The starting design was a 66-residue minibinder that lay across a DUF3108 domain-containing protein from Burkholderiales, touching mostly its β-strands.

Target sequence: MNRFFARFFFNFILAGMTSAATLSAFAQAPAKFTVNPPASADLNYTINAHQSGLTLNGTATLHWSRDKDRYSISTETRAMLLGKILEAKSEGAIDAHGLAPLTSTEKRMRKDPTTTTFNRETRSITFSASDASYPIKGGEQDRNSVVWQLATIARSTPAKFKTGANISMMVAGQKDADQWTFKVGKSETIKTSLGDLKTIKVSKLVKGNDKSQKIDIWFAPGKEWYPVRIRFAEPSGDFIEQTIAKITPQS

Starting binder sequence: MEMSEEETPEVVARMIDAVFNNDDPDEDFDEAAKIVARFLRMFFLAQFLLTRDDDDPFTLDDFRRR

This is the structural model for those sequences.
């Protein structure tokens, strides 16, 4: 009697441990929500870059467009005397996980353009610049849509966008995809050419050898949750900061 | 060398001129090109929320378009 119970109990424990290990290795799609992205607008930014005592300024123009079931993002970045250094576009659908990219393009100065494709029929992400492929489970973003996905989550479900919250999603670049995690910080007021804006700062969690680098995004609840500042900074004191200069609502 | 905030953009402007408008590149071309490339990388890092290890940097060959 005791030997039978011990063997059954032992085997049950081993099976349970194997199942738990399998579940811990399984990536899950972000939760569904009632999706309400920011209103369509054109955004103009000023950019200040500082490196080793030197400064280079620039501008960005971002076109954000959405309707009931689709979005489009196009960005042009210019640096002083260099002209256009970057064009990027993201377009797709809006579903229960938020923005659902179909096509993402990046064109950098003096580099070949790349396309990242989200095939919703085969449920795969593929790249013009690599042979990598990633499954679509829901909520995956591209590098240009990720900021607007955060704004969408914040506007749609502000109760989940509280200080200390972590927000994770798969983000596809030009050649691969990786999970990114953002931490929601505290409210702060920032000075802009539009006046003082009350914001929520969000920080990207940085991995590995790059842990000392800071990547921060400020969203303005009083301005449709638009991204109003982006900053990259290093311990050396080098930084680049992109700050809102003009918001033009689309009609 | 310490420079005023107004003089710093002019120094970078001369480096940009040396990289893109010099028909006969010299050793100053390589130094200016490295600085311009680092600035361009910063713009891309901020735009795409990347760190230094996540990006494909510019090389000197990207500036030598002939």
């Amino acid at each position: 009697m005791n030997r039978f119970f011990a063997r059954f109990f032992f085997n049950f424990i081993l099976a349970g441990m194997t199942s738990a290990a399998t579940l811990s290795a399984f990536a899950q799609a972000p939760a569904k929500f009632t999706v309400n992205p920011p209103a369509s607008a054109d955004l103009n930014y000023t950019i200040n870059a500082h490196q080793s005592g030197l400064t280079l300024n620039g501008t960005a123009t971002l076109h954000w467009s959405r309707d009931k079931d689709r979005y489009s993002i196009s960005t042009e970045t210019r640096a002083m005397l260099l002209g256009k250094i970057l064009e990027a576009k993201s377009e797709g659908a809006i579903d229960a996980h938020g923005l659902a990219p179909l096509t993402s393009t990046e064109k950098r100065m003096r580099k070949d353009p790349t396309t990242t494709t989200f095939n919703r029929e085969t449920r795969s992400i593929t790249f013009s610049a690599s042979d990598a492929s990633y499954p679509i489970k829901g909520g995956e973003q591209d590098r240009n849509s990720v900021v607007w996905q955060l704004a969408t989550i914040a506007r749609s479900t502000p109760a989940k966008f509280k200080t200390g919250a972590n927000i994770s999603m798969m983000v596809a670049g030009q050649k691969d995809a990786d999970q990114w995690t953002f931490k929601v910080g505290k409210s702060e007021t920032i000075k802009t050419s539009l006046g003082d804006l009350k914001t929520i700062k969000v920080s990207k969690l940085v991995k590995g050898n790059d842990k000392s680098q800071k990547i921060d995004i400020w969203f303005a609840p009083g301005k449709e949750w638009y991204p109003v500042r982006i900053r990259f900074a290093e311990p050396s004191g080098d930084f680049i900061e992109q700050t809102i200069a003009k918001i033009t609502p689309q009609s | 060398m310490e420079m005023s905030e107004e003089e710093t953009p002019e120094v970078v402007a001369r480096m940009i001129d040396a990289v893109f408008n010099n028909d006969d590149p010299d050793e100053d071309f390589d130094e200016a090109a490295k600085i311009v490339a680092r600035f361009l990388r910063m713009f891309f890092l901020a735009q795409f929320l990347l760190t230094r290890d996540d990006d494909d940097p510019f090389t000197l060959d990207d500036f030598r378009r002939r």

None of these binders was made or assayed, so every structure and outcome is a prediction.

The binder's first helix rested on target Leu54, Leu56, Leu81 and Leu82. Its second helix set Phe39, Phe43, Phe44 and Phe48 against the strands. The loop that followed tucked Leu49 into a hydrophobic pocket around target Trp180, and a third helix reached target Arg110 and Lys111. Each trial changed the template, meaning the best binder so far, which at first was this design.

Trial 1 put tyrosine in place of Leu40, leucine in place of both Phe43 and Phe48, and tryptophan in place of Asp54. It ranked far worse than the template. Binder Phe43 had filled a broad nonpolar patch that included target Ile47, Ala49, Ile85 and Ile240, with binder Leu40 nearby on target Leu82 and Met109. Shrinking one side chain and enlarging the other may have spoiled the fit, but the variant could not be placed reliably, and no single change could be blamed.

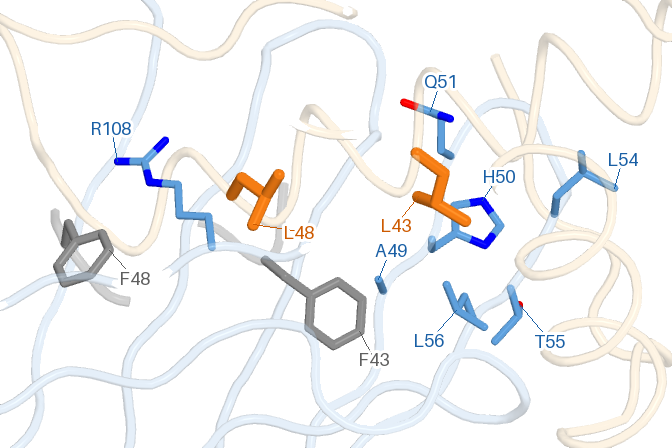
Leucine in place of Phe43 and Phe48, overlaid on the template's pose, with old side chains gray, new ones orange, and target residues including Ala49, Leu56 and Arg108 blue. Throughout, dashed lines are the polar contacts of just the one model drawn; the text goes by what most predictions agree on, which may be fewer bonds.

In trial 2, alanine in place of Phe20, asparagine in place of Gln47 and tyrosine in place of Phe63 scored far below the template. Binder Phe20 had spanned target Leu82, Met109 and Arg110, while Gln47 had touched target Leu86 and Phe63 had hydrogen-bonded through its backbone to target Arg110. Alanine cannot cover the surface of an aromatic ring, a plausible cost, although no dependable pose emerged to confirm it.

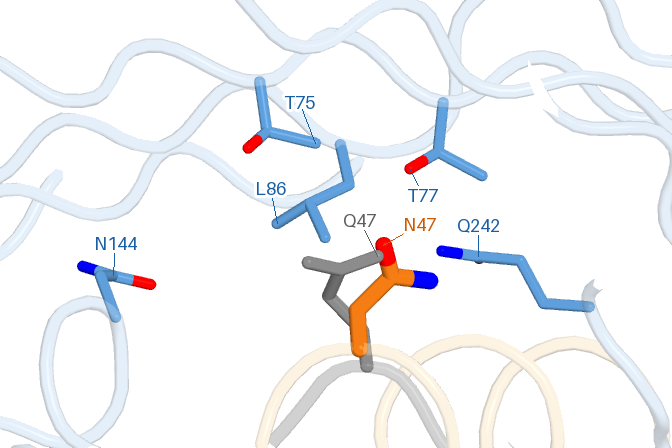
Asparagine in place of Gln47, with target Thr77, Leu86, Asn144 and Gln242.

Trial 3 combined phenylalanine in place of Leu45, isoleucine in place of Leu49 and threonine in place of Asp62. The set was predicted to weaken binding greatly. Binder Leu45 had leaned on target Phe232, Leu49 had occupied the pocket, and Asp62 had formed a salt bridge with target Lys111. Extra bulk, altered branching or the lost charge could each have mattered; the variant's position was too uncertain to tell.

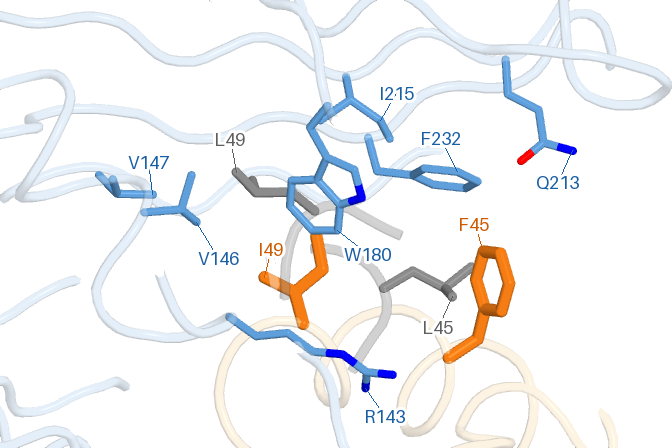
Isoleucine in place of Leu49 and phenylalanine in place of Leu45, overlaid on the template's pose near target Val147, Trp180 and Phe232.

With leucine in place of Phe44 and histidine in place of both Gln47 and Asp56, trial 4 ranked far worse. The ring of binder Phe44 had covered target Ile85, Leu86 and Arg108, and Gln47 had shared that leucine, whereas Asp56 had hardly reached the target. Disturbed packing around target Leu86 was one possible cause, but the model settled on no convincing arrangement.

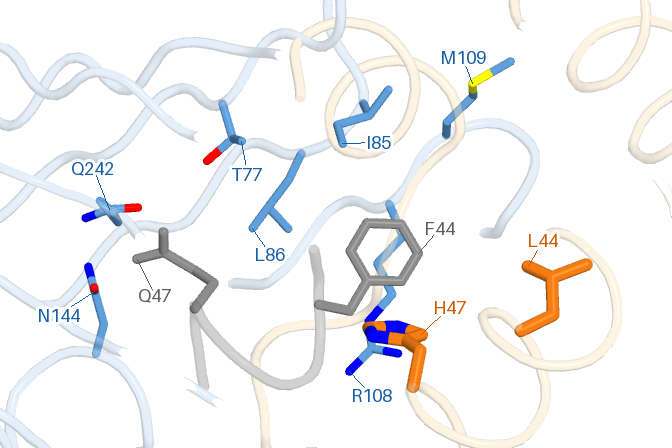
Leucine in place of Phe44 and histidine in place of Gln47, overlaid on the template's pose beside target Ile85, Leu86 and Arg108.

Trial 5 introduced serine in place of Thr8 and glycine in place of Phe48, and scored about level with the template. Serine moved a hydrogen bond from the backbone of target Gly53 to that of Thr55. Glycine gave up the ring's packing against target Leu86, Ala88, Glu106 and Arg108, while binder Arg38 and Arg41 gained salt bridges to target Glu234. Either the ring was dispensable or other contacts offset its loss.

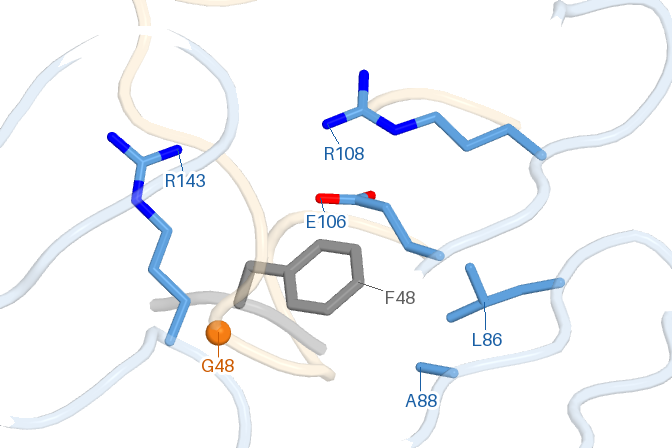
Glycine in place of Phe48, facing target Leu86, Ala88, Glu106, Arg108 and Arg143.

Histidine in place of Phe48 and glutamate in place of Arg52, in trial 6, left the ranking essentially unchanged. Histidine retained part of the old ring's packing and hydrogen-bonded to target Glu106, suiting this partly polar site. Binder Glu52 turned a salt bridge with target Glu234 into a meeting of like charges. New salt bridges from binder Asp54 and Asp55 to target Arg108 and Arg143 may have compensated.

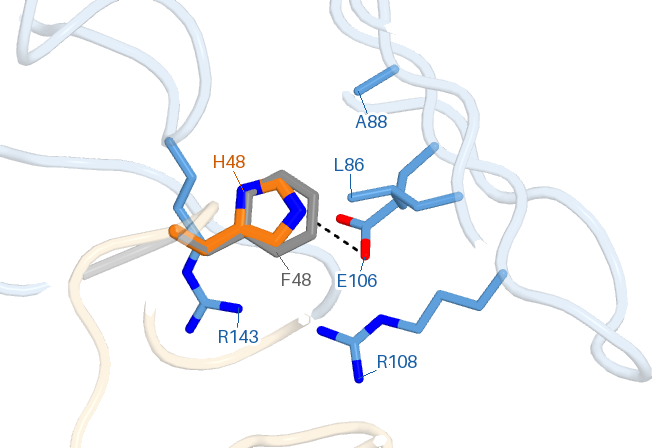
Histidine in place of Phe48, among target Leu86, Glu106 and Arg143.

Trial 7 put methionine in place of Val12, lysine in place of Met15, leucine in place of Phe39 and isoleucine in place of Leu50. It was far inferior by the score. Binder Phe39 had reached across target Ala49, Gln51 and Leu54 through Leu56, but leucine kept only Leu56. Binder Met12 touched only target Leu54, Lys15 lost hold of it, and Ile50 no longer packed against target Trp180. The outcome probably reflected this general thinning of hydrophobic contact.

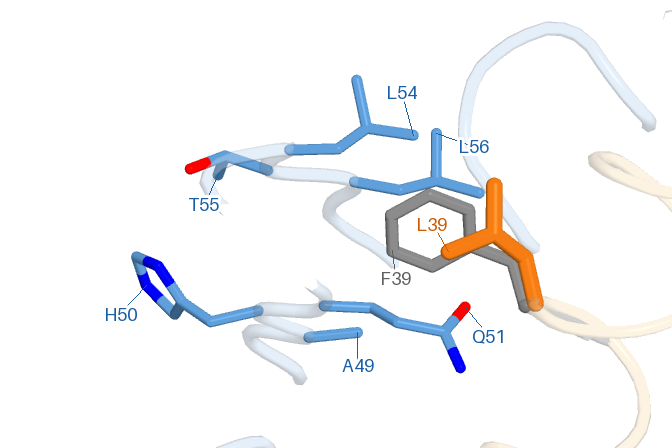
Leucine in place of Phe39, with target Ala49, Gln51, Leu54 and Leu56.

Trial 8, still built on the starting design, used valine in place of Ile16, glutamate in place of Asp56 and tyrosine in place of Phe58. It was predicted to strengthen binding. Glutamate, one methylene longer than aspartate, reached target Lys175 to form a salt bridge. Tyrosine preserved the packing against target Met109 and Lys111 and added a hydrogen bond to the Met109 backbone. Valine kept isoleucine's partners, so the new polar contacts seemed the likelier explanation. All three changes entered the template.

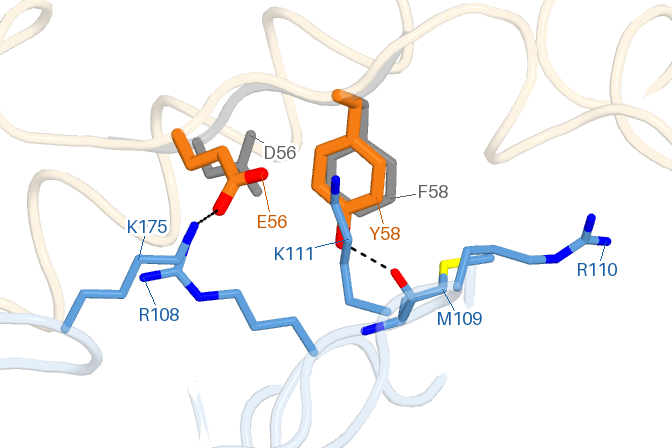
Tyrosine in place of Phe58 and glutamate in place of Asp56, near target Met109, Lys111 and Lys175.

In trial 9, leucine in place of Phe39, serine in place of Phe48 and lysine in place of Arg52 scored far below the new template. Binder Leu39 again lost most of the ring's packing, Ser48 only grazed the surface, and Lys52 lacked the salt bridge to target Glu234. Since other changes at positions 48 and 52 had been tolerated, suspicion fell on position 39, though it was never changed alone.

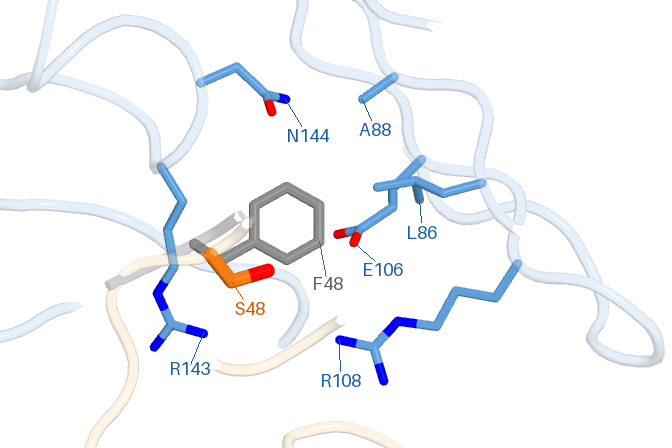
Serine in place of Phe48, with target Leu86, Glu106, Arg108 and Arg143.

Trial 10 carried glutamine in place of Glu7, lysine in place of Leu49, histidine in place of Arg52 and glycine in place of Asp62. These changes were predicted to diminish binding. Binder Leu49 had nested among target Val147, Trp180, Phe182, Ile215 and Ile217. Lysine lay instead by target Leu86, Glu106 and Asn144, presumably because burying a charge in that pocket is costly. The salt bridges from binder positions 52 and 62 also disappeared.

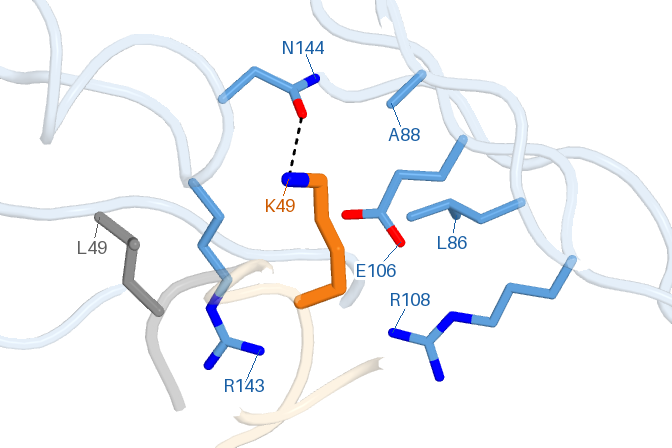
Lysine in place of Leu49, with the template overlaid on the new pose near target Leu86, Glu106 and Asn144.

Isoleucine in place of Val12 and glutamine in place of Ala46 made up trial 11, which ranked about the same as the template. Binder Ile12 added contact with target Leu81, and Gln46 extended beyond target Ile240 to Ile230 and Gln242. The contacts did not explain why this wider footprint brought no gain, and the template stayed as it was.

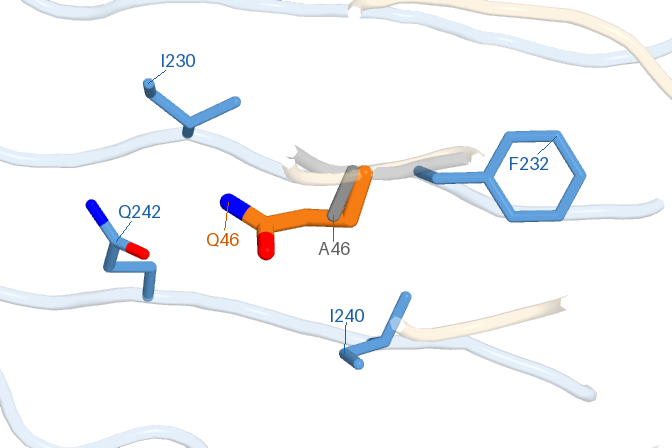
Glutamine in place of Ala46, beside target Ile230, Phe232, Ile240 and Gln242.

Trial 12 joined tyrosine in place of Met3 and serine in place of Thr8 with isoleucine in place of Val12 and glutamine in place of Ala46. It was superior by the score. Binder Met3 had made no lasting contact, but tyrosine lay against target Leu54. Binder Ser8 hydrogen-bonded to the backbone of target Thr55, where the template's threonine had only brushed Leu54. Comparison with trial 11 pointed to the changes at positions 3 and 8, without separating them. All four were carried forward.

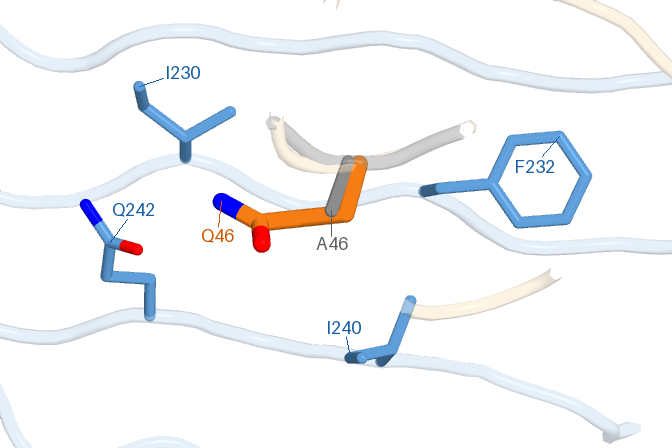
Glutamine in place of Ala46, shown with target Ile230, Ile240 and Gln242.

With methionine in place of Ala13 and tyrosine in place of Phe43, trial 13 ranked far worse. Binder Ala13 had only skimmed target Leu81, while Phe43 had sat in largely nonpolar surroundings. A hydroxyl there might lack both room and a hydrogen-bond partner. No trustworthy pose was obtained, however, and crowding by methionine remained possible.

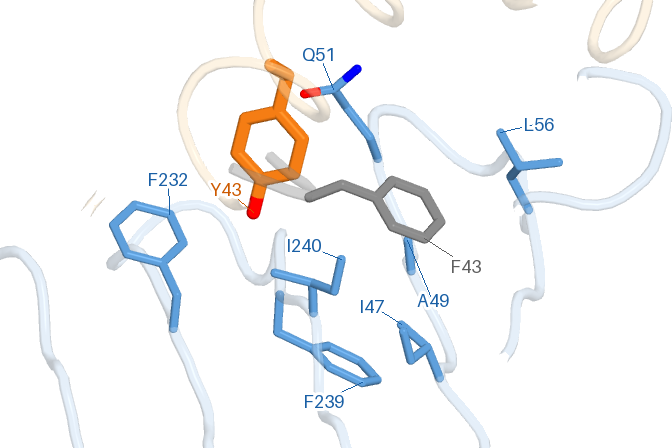
Tyrosine in place of Phe43, overlaid on the template's pose among target Ile47, Ala49, Leu56 and Ile240.

Trial 14 put lysine in place of Phe43 and valine in place of Leu50, and was predicted to weaken binding sharply. Lysine would bring a charge to the same nonpolar patch, and valine would shorten a side chain that had rested on target Arg143 and Trp180. As with every replacement of Phe43, the binder found no well-defined position, suggesting that the patch needed both the size and the hydrophobicity of phenylalanine.

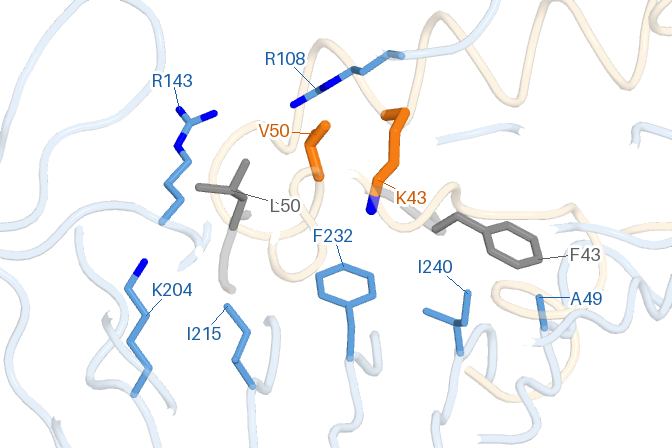
Lysine in place of Phe43 and valine in place of Leu50, overlaid on the template's pose with target Ala49, Arg143 and Ile240.

In trial 15, leucine in place of Ile12, phenylalanine in place of Val16, tyrosine in place of Leu49 and alanine in place of Arg64 scored below the template. Binder Leu12 and Phe16 both reached target Leu56, and Arg64 had little contact to lose. Tyrosine stayed in the pocket but traded target Phe182 and Ile215 for Val146 and Ile230. The larger rings may have shifted the second helix, where binder Leu40, Met42 and Gln46 each lost some packing.

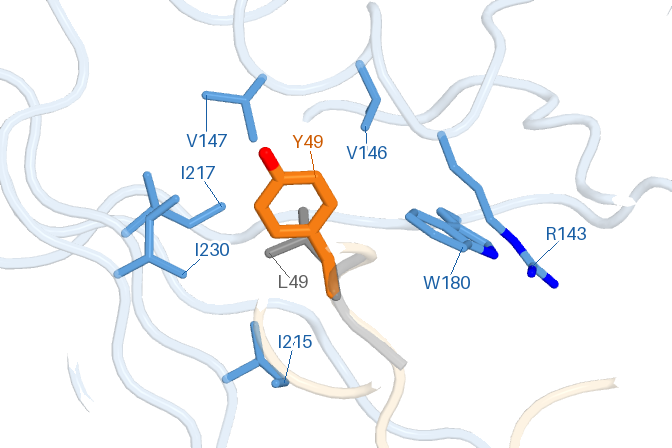
Tyrosine in place of Leu49, among target Val146, Val147, Trp180, Ile215 and Ile230.

Trial 16 introduced glutamate in place of Pro9 and isoleucine in place of Val11. The pair was predicted to boost binding. Binder Glu9 lay against target Met80, whereas proline had scarcely met Leu81, and Ile11 kept valine's contact with target Leu54. Nearby, binder Glu2 hydrogen-bonded to target His50, and Tyr3 formed a backbone-to-backbone hydrogen bond with target Gly53. A better seated amino terminus may explain the gain, and both changes were kept.

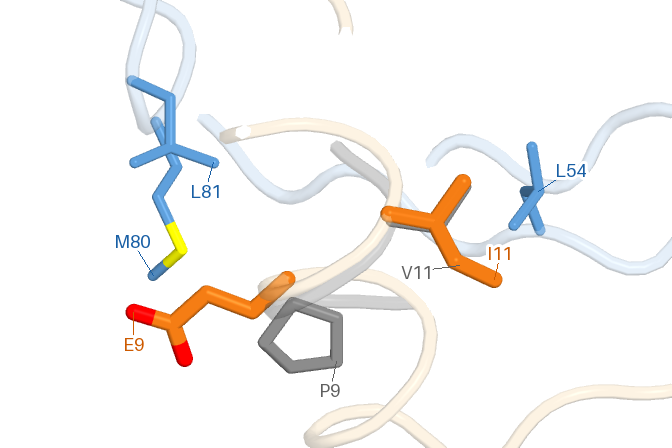
Isoleucine in place of Val11 and glutamate in place of Pro9, near target Leu54, Met80 and Leu81.

The best design overall thus combined the changes of trials 8, 12 and 16. It ranked far better than the starting design, and its interface was predicted with confidence.

Final binder sequence: MEYSEEESEEIIARMVDAVFNNDDPDEDFDEAAKIVARFLRMFFLQQFLLTRDDDEPYTLDDFRRR

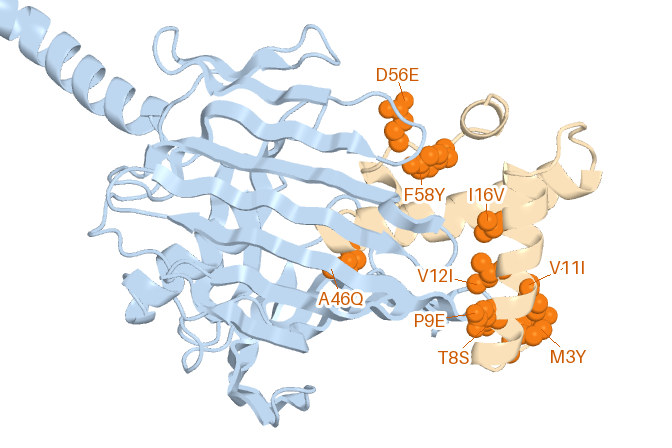
The whole final complex, with the target pale blue, the binder pale orange and side chains that differ from the start as orange spheres.

For this target, the predictions favored keeping a hydrophobic core: phenylalanine at binder positions 39 and 43 against the strands, and leucine at 49 in the pocket around target Trp180. Binder Phe20, Phe44 and Leu50 probably supported it, although all these assignments rested on grouped changes. Position 48 was more forgiving, accepting histidine or glycine despite phenylalanine's extensive contacts.

Around that core, the predictions favored glutamate at binder position 56 to reach target Lys175, tyrosine at 58 to bond with the target backbone, and an amino-terminal segment bearing Tyr3, Ser8, Glu9 and Ile11 along target Gly53 to Thr55 and Met80. They disfavored designs with a smaller side chain at binder position 39, a smaller or more polar one at 43, or a charged, β-branched or bulkier one at 49.